# Side-chain changes in a nanobody designed against LuxU

The helical face of the *Vibrio* phosphorelay protein LuxU poses a mixed chemical problem. Exposed leucines and isoleucines lie among acidic side chains and small serines, so a binder must cover nonpolar surface without leaving the neighbouring polar groups deprived of both water and hydrogen-bond partners.

Target sequence: MREWINQSKIDLLAKEIGEENVPILVNIFLGELNDYQSKLVSDTVADKLGYLKEISHALKSSAASFGADRLCAKAVELDSRAKSGEMMDISLEVEHMLELLKQTHQCYSDLVH

Starting nanobody sequence: QLQLVESGGGLVQAGGSLRLSCTASGSADVMGWFRQGPGKEREFVAYINLFTGSTYYADSVKGRFTISRDNAKNTLYLQMNSLKSEDTAVYYCAAGNARNPDRSFVWGKGTRVTVSS

The predicted pose of the binder on its target:
Amino acid sequence: MREWINQSKIDLLAKEIGEENVPILVNIFLGELNDYQSKLVSDTVADKLGYLKEISHALKSSAASFGADRLCAKAVELDSRAKSGEMMDISLEVEHMLELLKQTHQCYSDLVH
Amino acid sequence: QLQLVESGGGLVQAGGSLRLSCTASGSADVMGWFRQGPGKEREFVAYINLFTGSTYYADSVKGRFTISRDNAKNTLYLQMNSLKSEDTAVYYCAAGNARNPDRSFVWGKGTRVTVSS
């Protein structure tokens, strides 16, 4: 079963950067997730597929580092499909990413409160 | 193996400026600076997402420090202005690389900054 928060990754992060720094970096991650959600729903992003590809590439690393495995798996999938030139249903992929971003944000917000 | 080499540390008087550099031997997705003062634990300083360009700073350095990058040189910078004695520390560059499942970050050896009053 794939959890929303991989605690082993959080523990590894804490060991690498110090426990007191973990909430700081998690809050940065939460801010990034909010920015991605806002831009995916915004009328100001003319190329939503291009933006989705951009954040999928960024999320591969950040979601992995914070143990957001469900979000990471989707980001890896989208990044791979983008590189292969696979056609995508843009509306469906945006909707799916938005749901993953929302759920991940909620879980990590609860973690640091 | 990704390797990070910091430079630019030194002795500076309070109110002065320094620019730290960190050169990476390979690609990274995120990079940042941490510091460790005498008798203190390692502390977050600044972070940049290399894909989005978003930057984040510890409250203690906001408005004084600026993180930036030169992608052509694969180099991360930390411009430190209005330095205070409490900024005295060894400064470490860190880079995130999801390709190594056993660690979240790769670390440099550090560069020492000493701020004299």

All structures and outcomes were computed from predicted interfaces, not measured. Numbering runs sequentially along each chain and follows no antibody scheme.

In the starting model, the binder's Phe34, Phe44, Tyr47 and Phe105 covered a nonpolar stretch that included target Ile17, Ile24, Leu25 and Ile28. Each trial made one change to the parent sequence, meaning the best design up to that point.

## Trial 1: F51L

F51L, in the binder's CDR2 loop, increased predicted affinity. Phenylalanine had rested against target His57 and Ala58, whereas leucine lay against Tyr36, Glu54 and Ile55, suggesting that a smaller, branched side chain fitted better between these helices. Farther away, binder Arg103 and Ser104 gained backbone hydrogen bonds, and a close approach of like charges between binder Glu41 and target Glu20 disappeared. The change was carried forward.

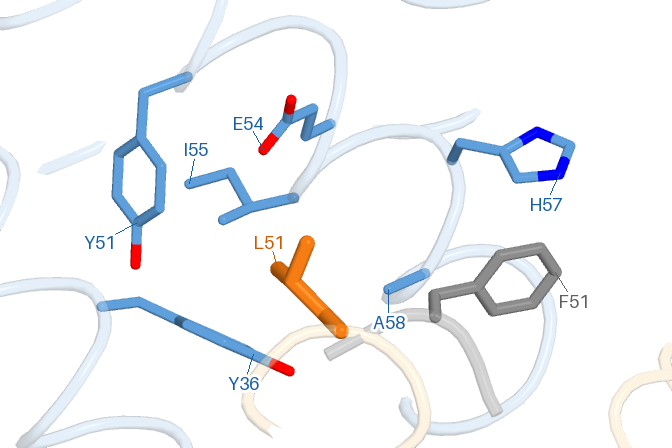
F51L is shown with the old side chain in gray, the new one in orange, and target residues including Tyr36, Glu54, Ile55 and His57 in blue. Throughout, dashed lines are the polar contacts of just the one model drawn; the discussion ignores those that don't recur across predictions.

## Trial 2: A98P

With A98P in CDR3, the modelled interaction got weaker. Proline pressed against target Lys60 and Ser61, which alanine had only grazed. Although binder Ser104 gained a hydrogen bond to target Glu16, contacts with target Lys9, Leu13 and Tyr36 were lost, perhaps because the rigid ring constrained the loop. Ala98 was retained.

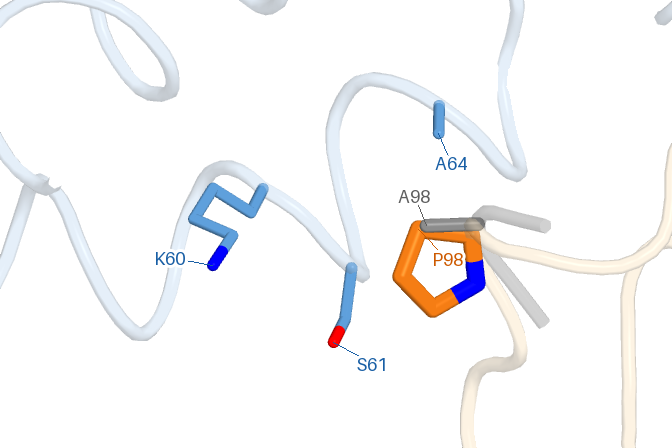
A98P is shown beside target Lys60, Ser61 and Ala64.

## Trial 3: S54A

The CDR2 change S54A left predicted affinity about the same. Serine had made only marginal contact with target Asp35, and alanine had no consistent partner. The hydroxyl apparently contributed little in this parent sequence, which stayed as it was.

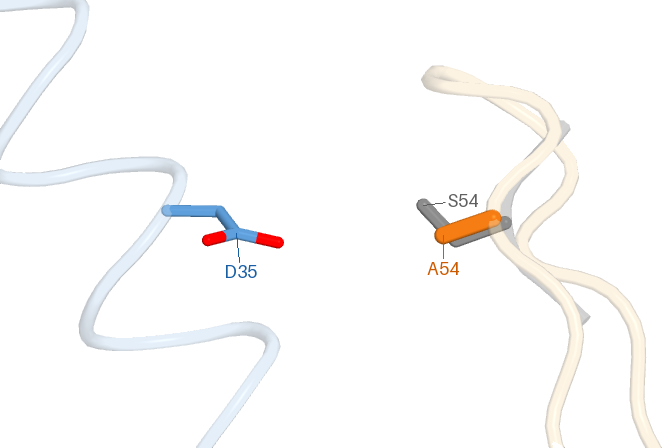
S54A is shown near target Asp35.

## Trial 4: G96A

Predicted affinity fell sharply with G96A in CDR3. Glycine had just brushed target Ser65, and the alanine variant could not be placed reliably on the target. There may have been no room for a methyl group, or the loop may have needed backbone angles that glycine adopts more easily. Gly96 was kept.

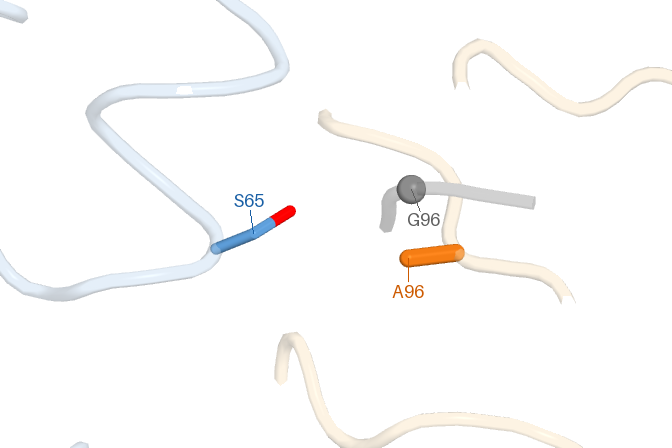
G96A is shown with target Ser65.

## Trial 5: L51R

The L51R variant was predicted to bind far more weakly. Leucine had nestled against target Tyr36, Glu54 and Ile55, but arginine gave no dependable binding geometry. Despite the nearby acid, this site probably suited a compact hydrocarbon better than a long, charged group that is costly to bury. Leu51 remained.

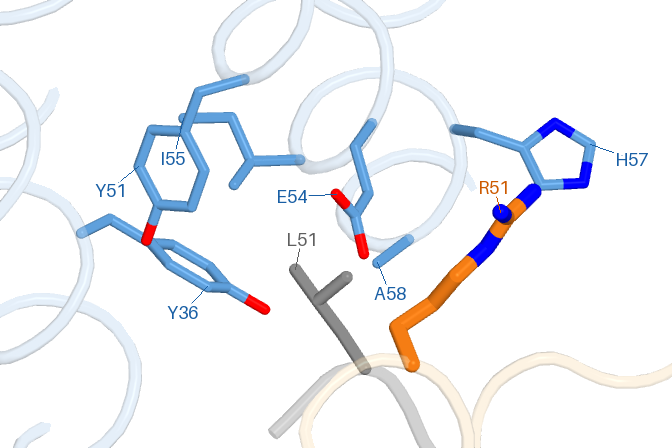
L51R is shown among target residues including Tyr36, Glu54 and Ile55.

## Trial 6: R99G

R99G, in CDR3, strengthened the modelled interaction. Neither residue touched the target consistently, so direct contacts did not explain the result. Elsewhere, binder Asp29 and Thr52 gained packing with target Ala58 and Tyr36, respectively, and binder Ser54 formed a hydrogen bond to target Asp35, while contacts with target Lys9 and Leu13 were lost. A more flexible loop may have let the nanobody settle differently. Gly99 entered the parent sequence.

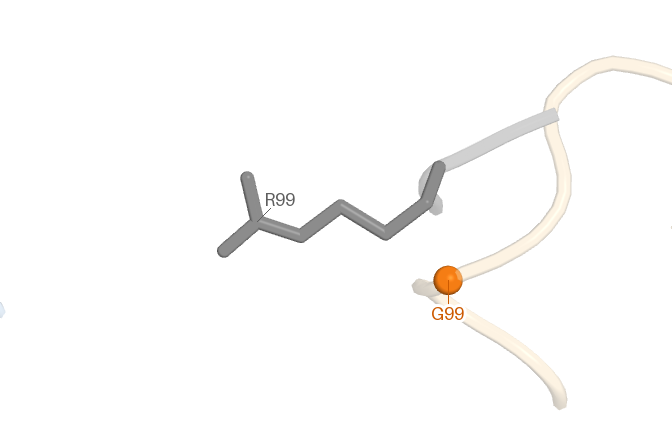
R99G is shown with no target residue close enough to be drawn.

## Trial 7: Y47N

Y47N, at the edge of CDR2, caused a large decrease in predicted affinity. Tyrosine had lain against target Ile28 and Glu32 while hydrogen-bonding to the latter, and no trustworthy complex emerged with asparagine. The short amide presumably lacked the reach and nonpolar area to serve both partners. The change was dropped.

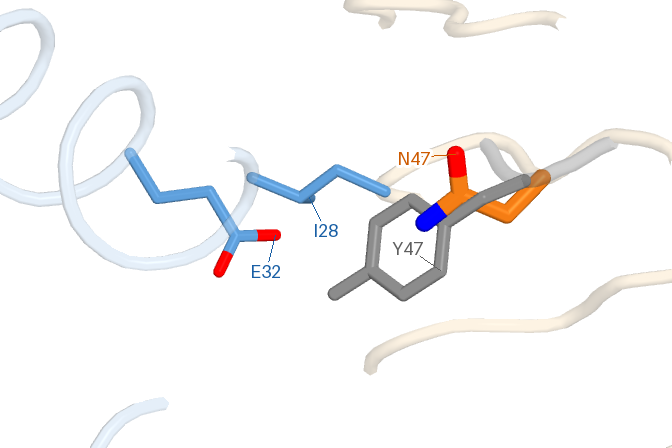
Y47N is shown laid onto the earlier design's pose, beside target Ile28 and Glu32.

## Trial 8: T52I

The modelled interaction became much weaker with T52I in CDR2. Threonine had contacted target Tyr36, whereas isoleucine sat against target Asp35, which lost its hydrogen bond to binder Ser54. Binder Phe105 and Trp107 also lost packing with target Glu16. A larger hydrocarbon beside a carboxylate was plausibly unfavorable, and new contacts with target Lys60 and Leu13 did not compensate. Thr52 stayed.

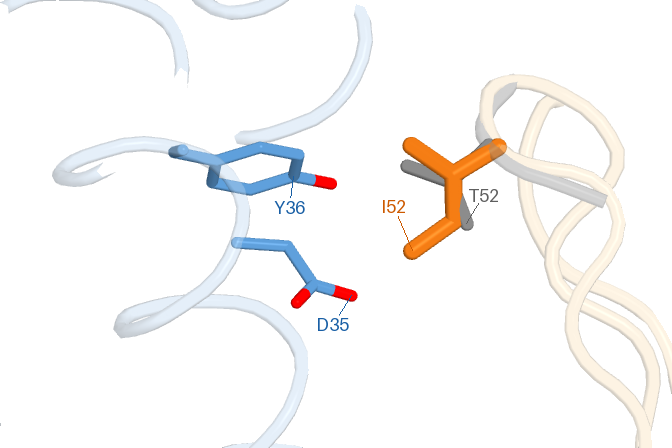
T52I is shown next to target Asp35 and Tyr36.

## Trial 9: A98P

Repeated in the parent sequence that now carried Gly99, A98P again lowered predicted affinity. Both residues lay against target Ser61, but binder Phe34 and Thr52 lost their respective contacts with target Leu25 and Tyr36. Distant losses in both proline trials suggested an effect on how the whole binder was seated. Alanine was kept.

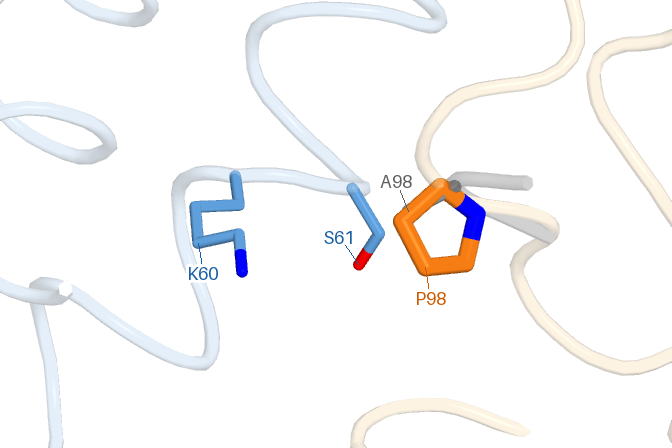
A98P is shown with target Lys60 and Ser61.

## Trial 10: F105Y

The CDR3 variant F105Y was predicted to bind much more weakly. Phenylalanine had covered target Glu16, Ile17 and Leu25. Tyrosine preserved the backbone hydrogen bond to Glu16 but packed against target Leu13 instead, and contacts with target Asp35, Tyr36 and Ser65 were lost elsewhere. The added hydroxyl was probably hard to accommodate on this largely nonpolar patch. Phe105 was retained.

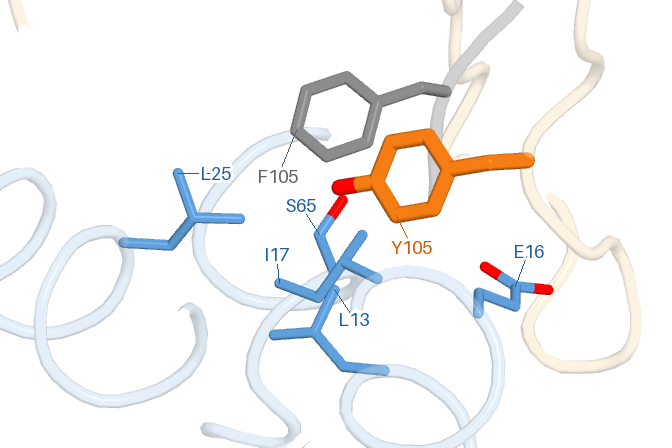
F105Y is shown among target Leu13, Glu16, Ile17, Leu25 and Ser65.

## Trial 11: S54V

Predicted affinity increased with S54V. Serine had been hydrogen-bonded to target Asp35, whereas valine only skimmed that residue, so the contacts did not account for the gain. An exposed hydrogen bond can be worth little because water competes for it, and branched valine may have supported the local backbone in a way that alanine had not. Val54 was carried forward.

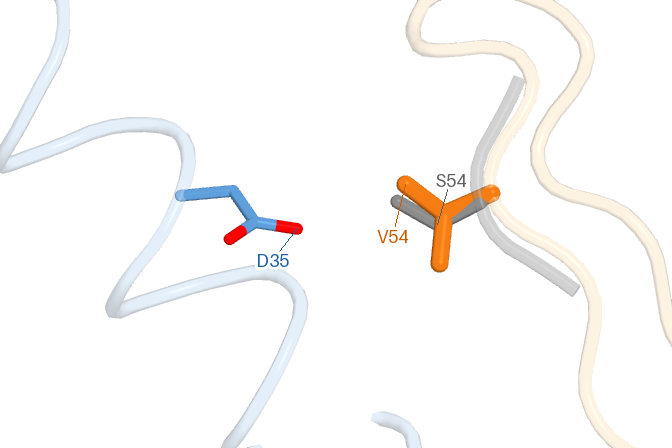
S54V is shown beside target Asp35.

## Trial 12: D29N

D29N, in CDR1, made no appreciable difference to the modelled interaction. Aspartate and the similarly shaped asparagine both rested on target Ala58, suggesting that this contact did not depend on a negative charge. The parent sequence kept Asp29.

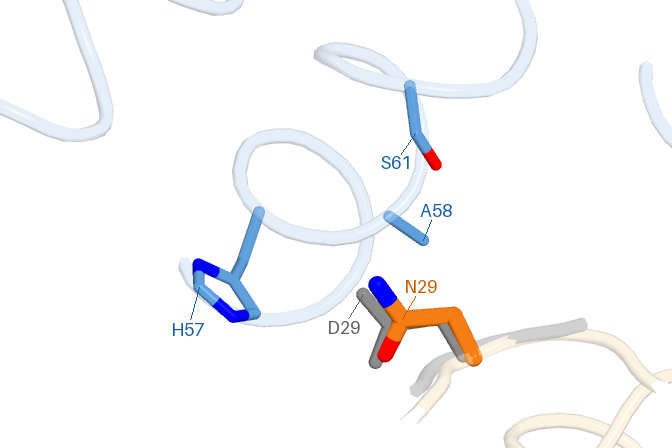
D29N is shown near target His57, Ala58 and Ser61.

## Trial 13: V30R

With V30R in CDR1, the nanobody was predicted to bind more tightly. Valine had scarcely reached target Glu32. Arginine extended to the target's serine cluster, hydrogen-bonding to Ser61 and Ser65 and lying against Ser62. Its length and multiple donor groups likely suited these small polar residues. Arg30 joined the parent sequence.

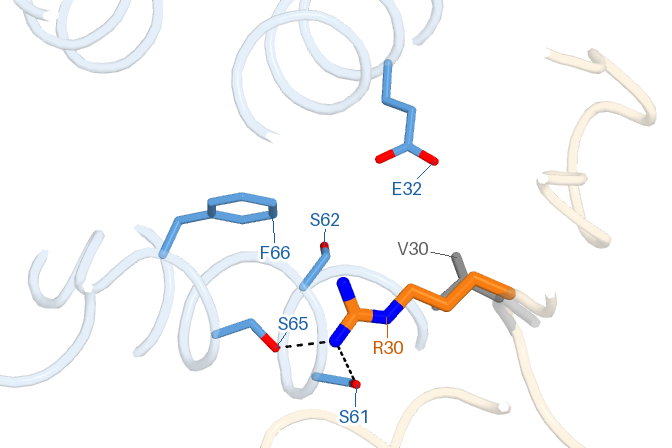
V30R is shown with target Glu32, Ser61, Ser62, Ser65 and Phe66.

## Trial 14: F105R

F105R greatly weakened the modelled interaction. The phenyl ring had sat against target Glu16, Ile17 and Leu25, whereas the arginine variant had no well-defined placement. Together with the tyrosine result, this suggested that the position needed nonpolar packing more than a potential partner for the glutamate. The change was not adopted.

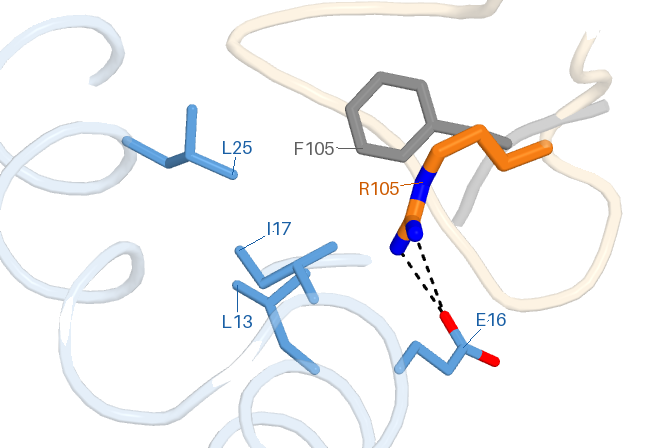
F105R is shown alongside target Leu13, Glu16, Ile17 and Leu25.

## Trial 15: S104A

Predicted affinity held roughly steady after S104A in CDR3. Alanine maintained the backbone hydrogen bond to target Glu16 but gave up serine's hydrogen bond and packing with target Ser65, and some packing shifted elsewhere. The hydroxyl appeared dispensable, possibly because binder Arg30 also engaged Ser65. Ser104 remained in place.

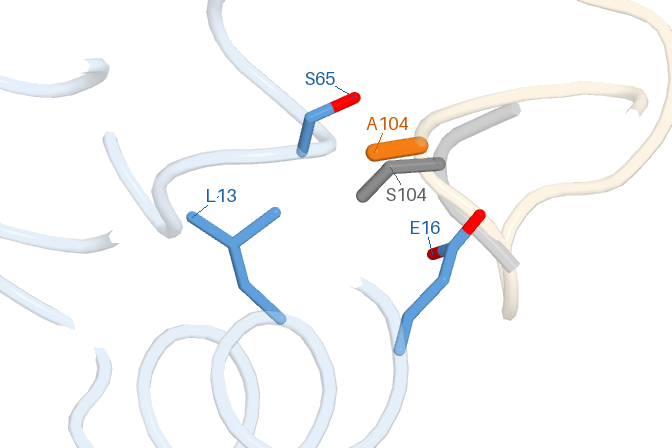
S104A is shown near target Leu13, Glu16 and Ser65.

## Trial 16: R103Y

The CDR3 variant R103Y was predicted to bind about as tightly as the parent sequence. Tyrosine leaned on target Glu16, with which arginine had made only glancing contact. The added packing may have been too peripheral to matter, or been offset by removing a positive charge near the acid. Arg103 was kept.

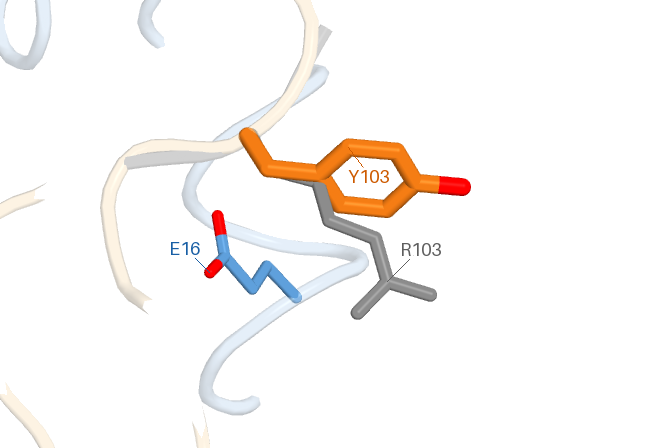
R103Y is shown beside target Glu16.

## Trial 17: R30S

R30S decreased predicted affinity. Serine made no lasting contact where arginine had engaged target Ser61, Ser62 and Ser65. Binder Asn97 also lost its backbone hydrogen bond to Ser61, and binder Phe44 its packing with target Asn21. Like valine, serine seemed too short to reach the cluster, implying that polarity alone was insufficient. Arg30 was retained.

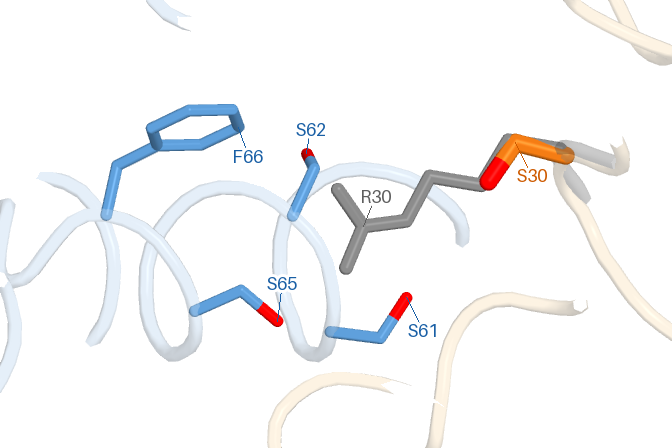
R30S is shown with target Ser61, Ser62, Ser65 and Phe66.

## The design carrying V30R, F51L, S54V and R99G

The best design combined these four changes and was predicted to bind far more tightly than the starting nanobody, through a confidently modelled interface.

Final sequence: QLQLVESGGGLVQAGGSLRLSCTASGSADRMGWFRQGPGKEREFVAYINLLTGVTYYADSVKGRFTISRDNAKNTLYLQMNSLKSEDTAVYYCAAGNAGNPDRSFVWGKGTRVTVSS

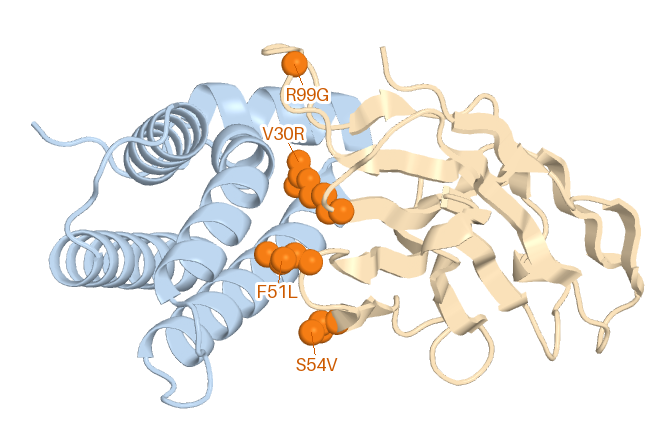
The whole final complex is shown with the target in pale blue, the binder in pale orange, and the side chains that differ from the start as orange spheres.

## What the predictions favored against LuxU

The favored design covered the target's nonpolar stretch of Ile17, Ile24, Leu25 and Ile28 with aromatic side chains: binder Phe34, Phe44, Tyr47, Tyr56, Phe105 and Trp107. Only two of these were varied. Position 47 favored tyrosine, which combined packing with a hydrogen bond to target Glu32, whereas position 105 favored a ring without a hydroxyl.

Around that core, the predictions favored a long hydrogen-bond donor, arginine, at binder position 30 to reach target Ser61 and Ser65. They also favored a compact hydrophobe, leucine, at position 51 against target Glu54 and Ile55, and the small, polar threonine at position 52 beside target Tyr36. Binder Val54 and Gly99 helped for reasons that their own contacts did not reveal, while positions 29, 103 and 104 tolerated the one alternative tried at each.

The predictions argued against arginine at binder positions 51 and 105, even though a target glutamate lay beside each. They also disfavored added bulk at Gly96 or Thr52, proline at position 98, and short polar replacements for Arg30 or Tyr47.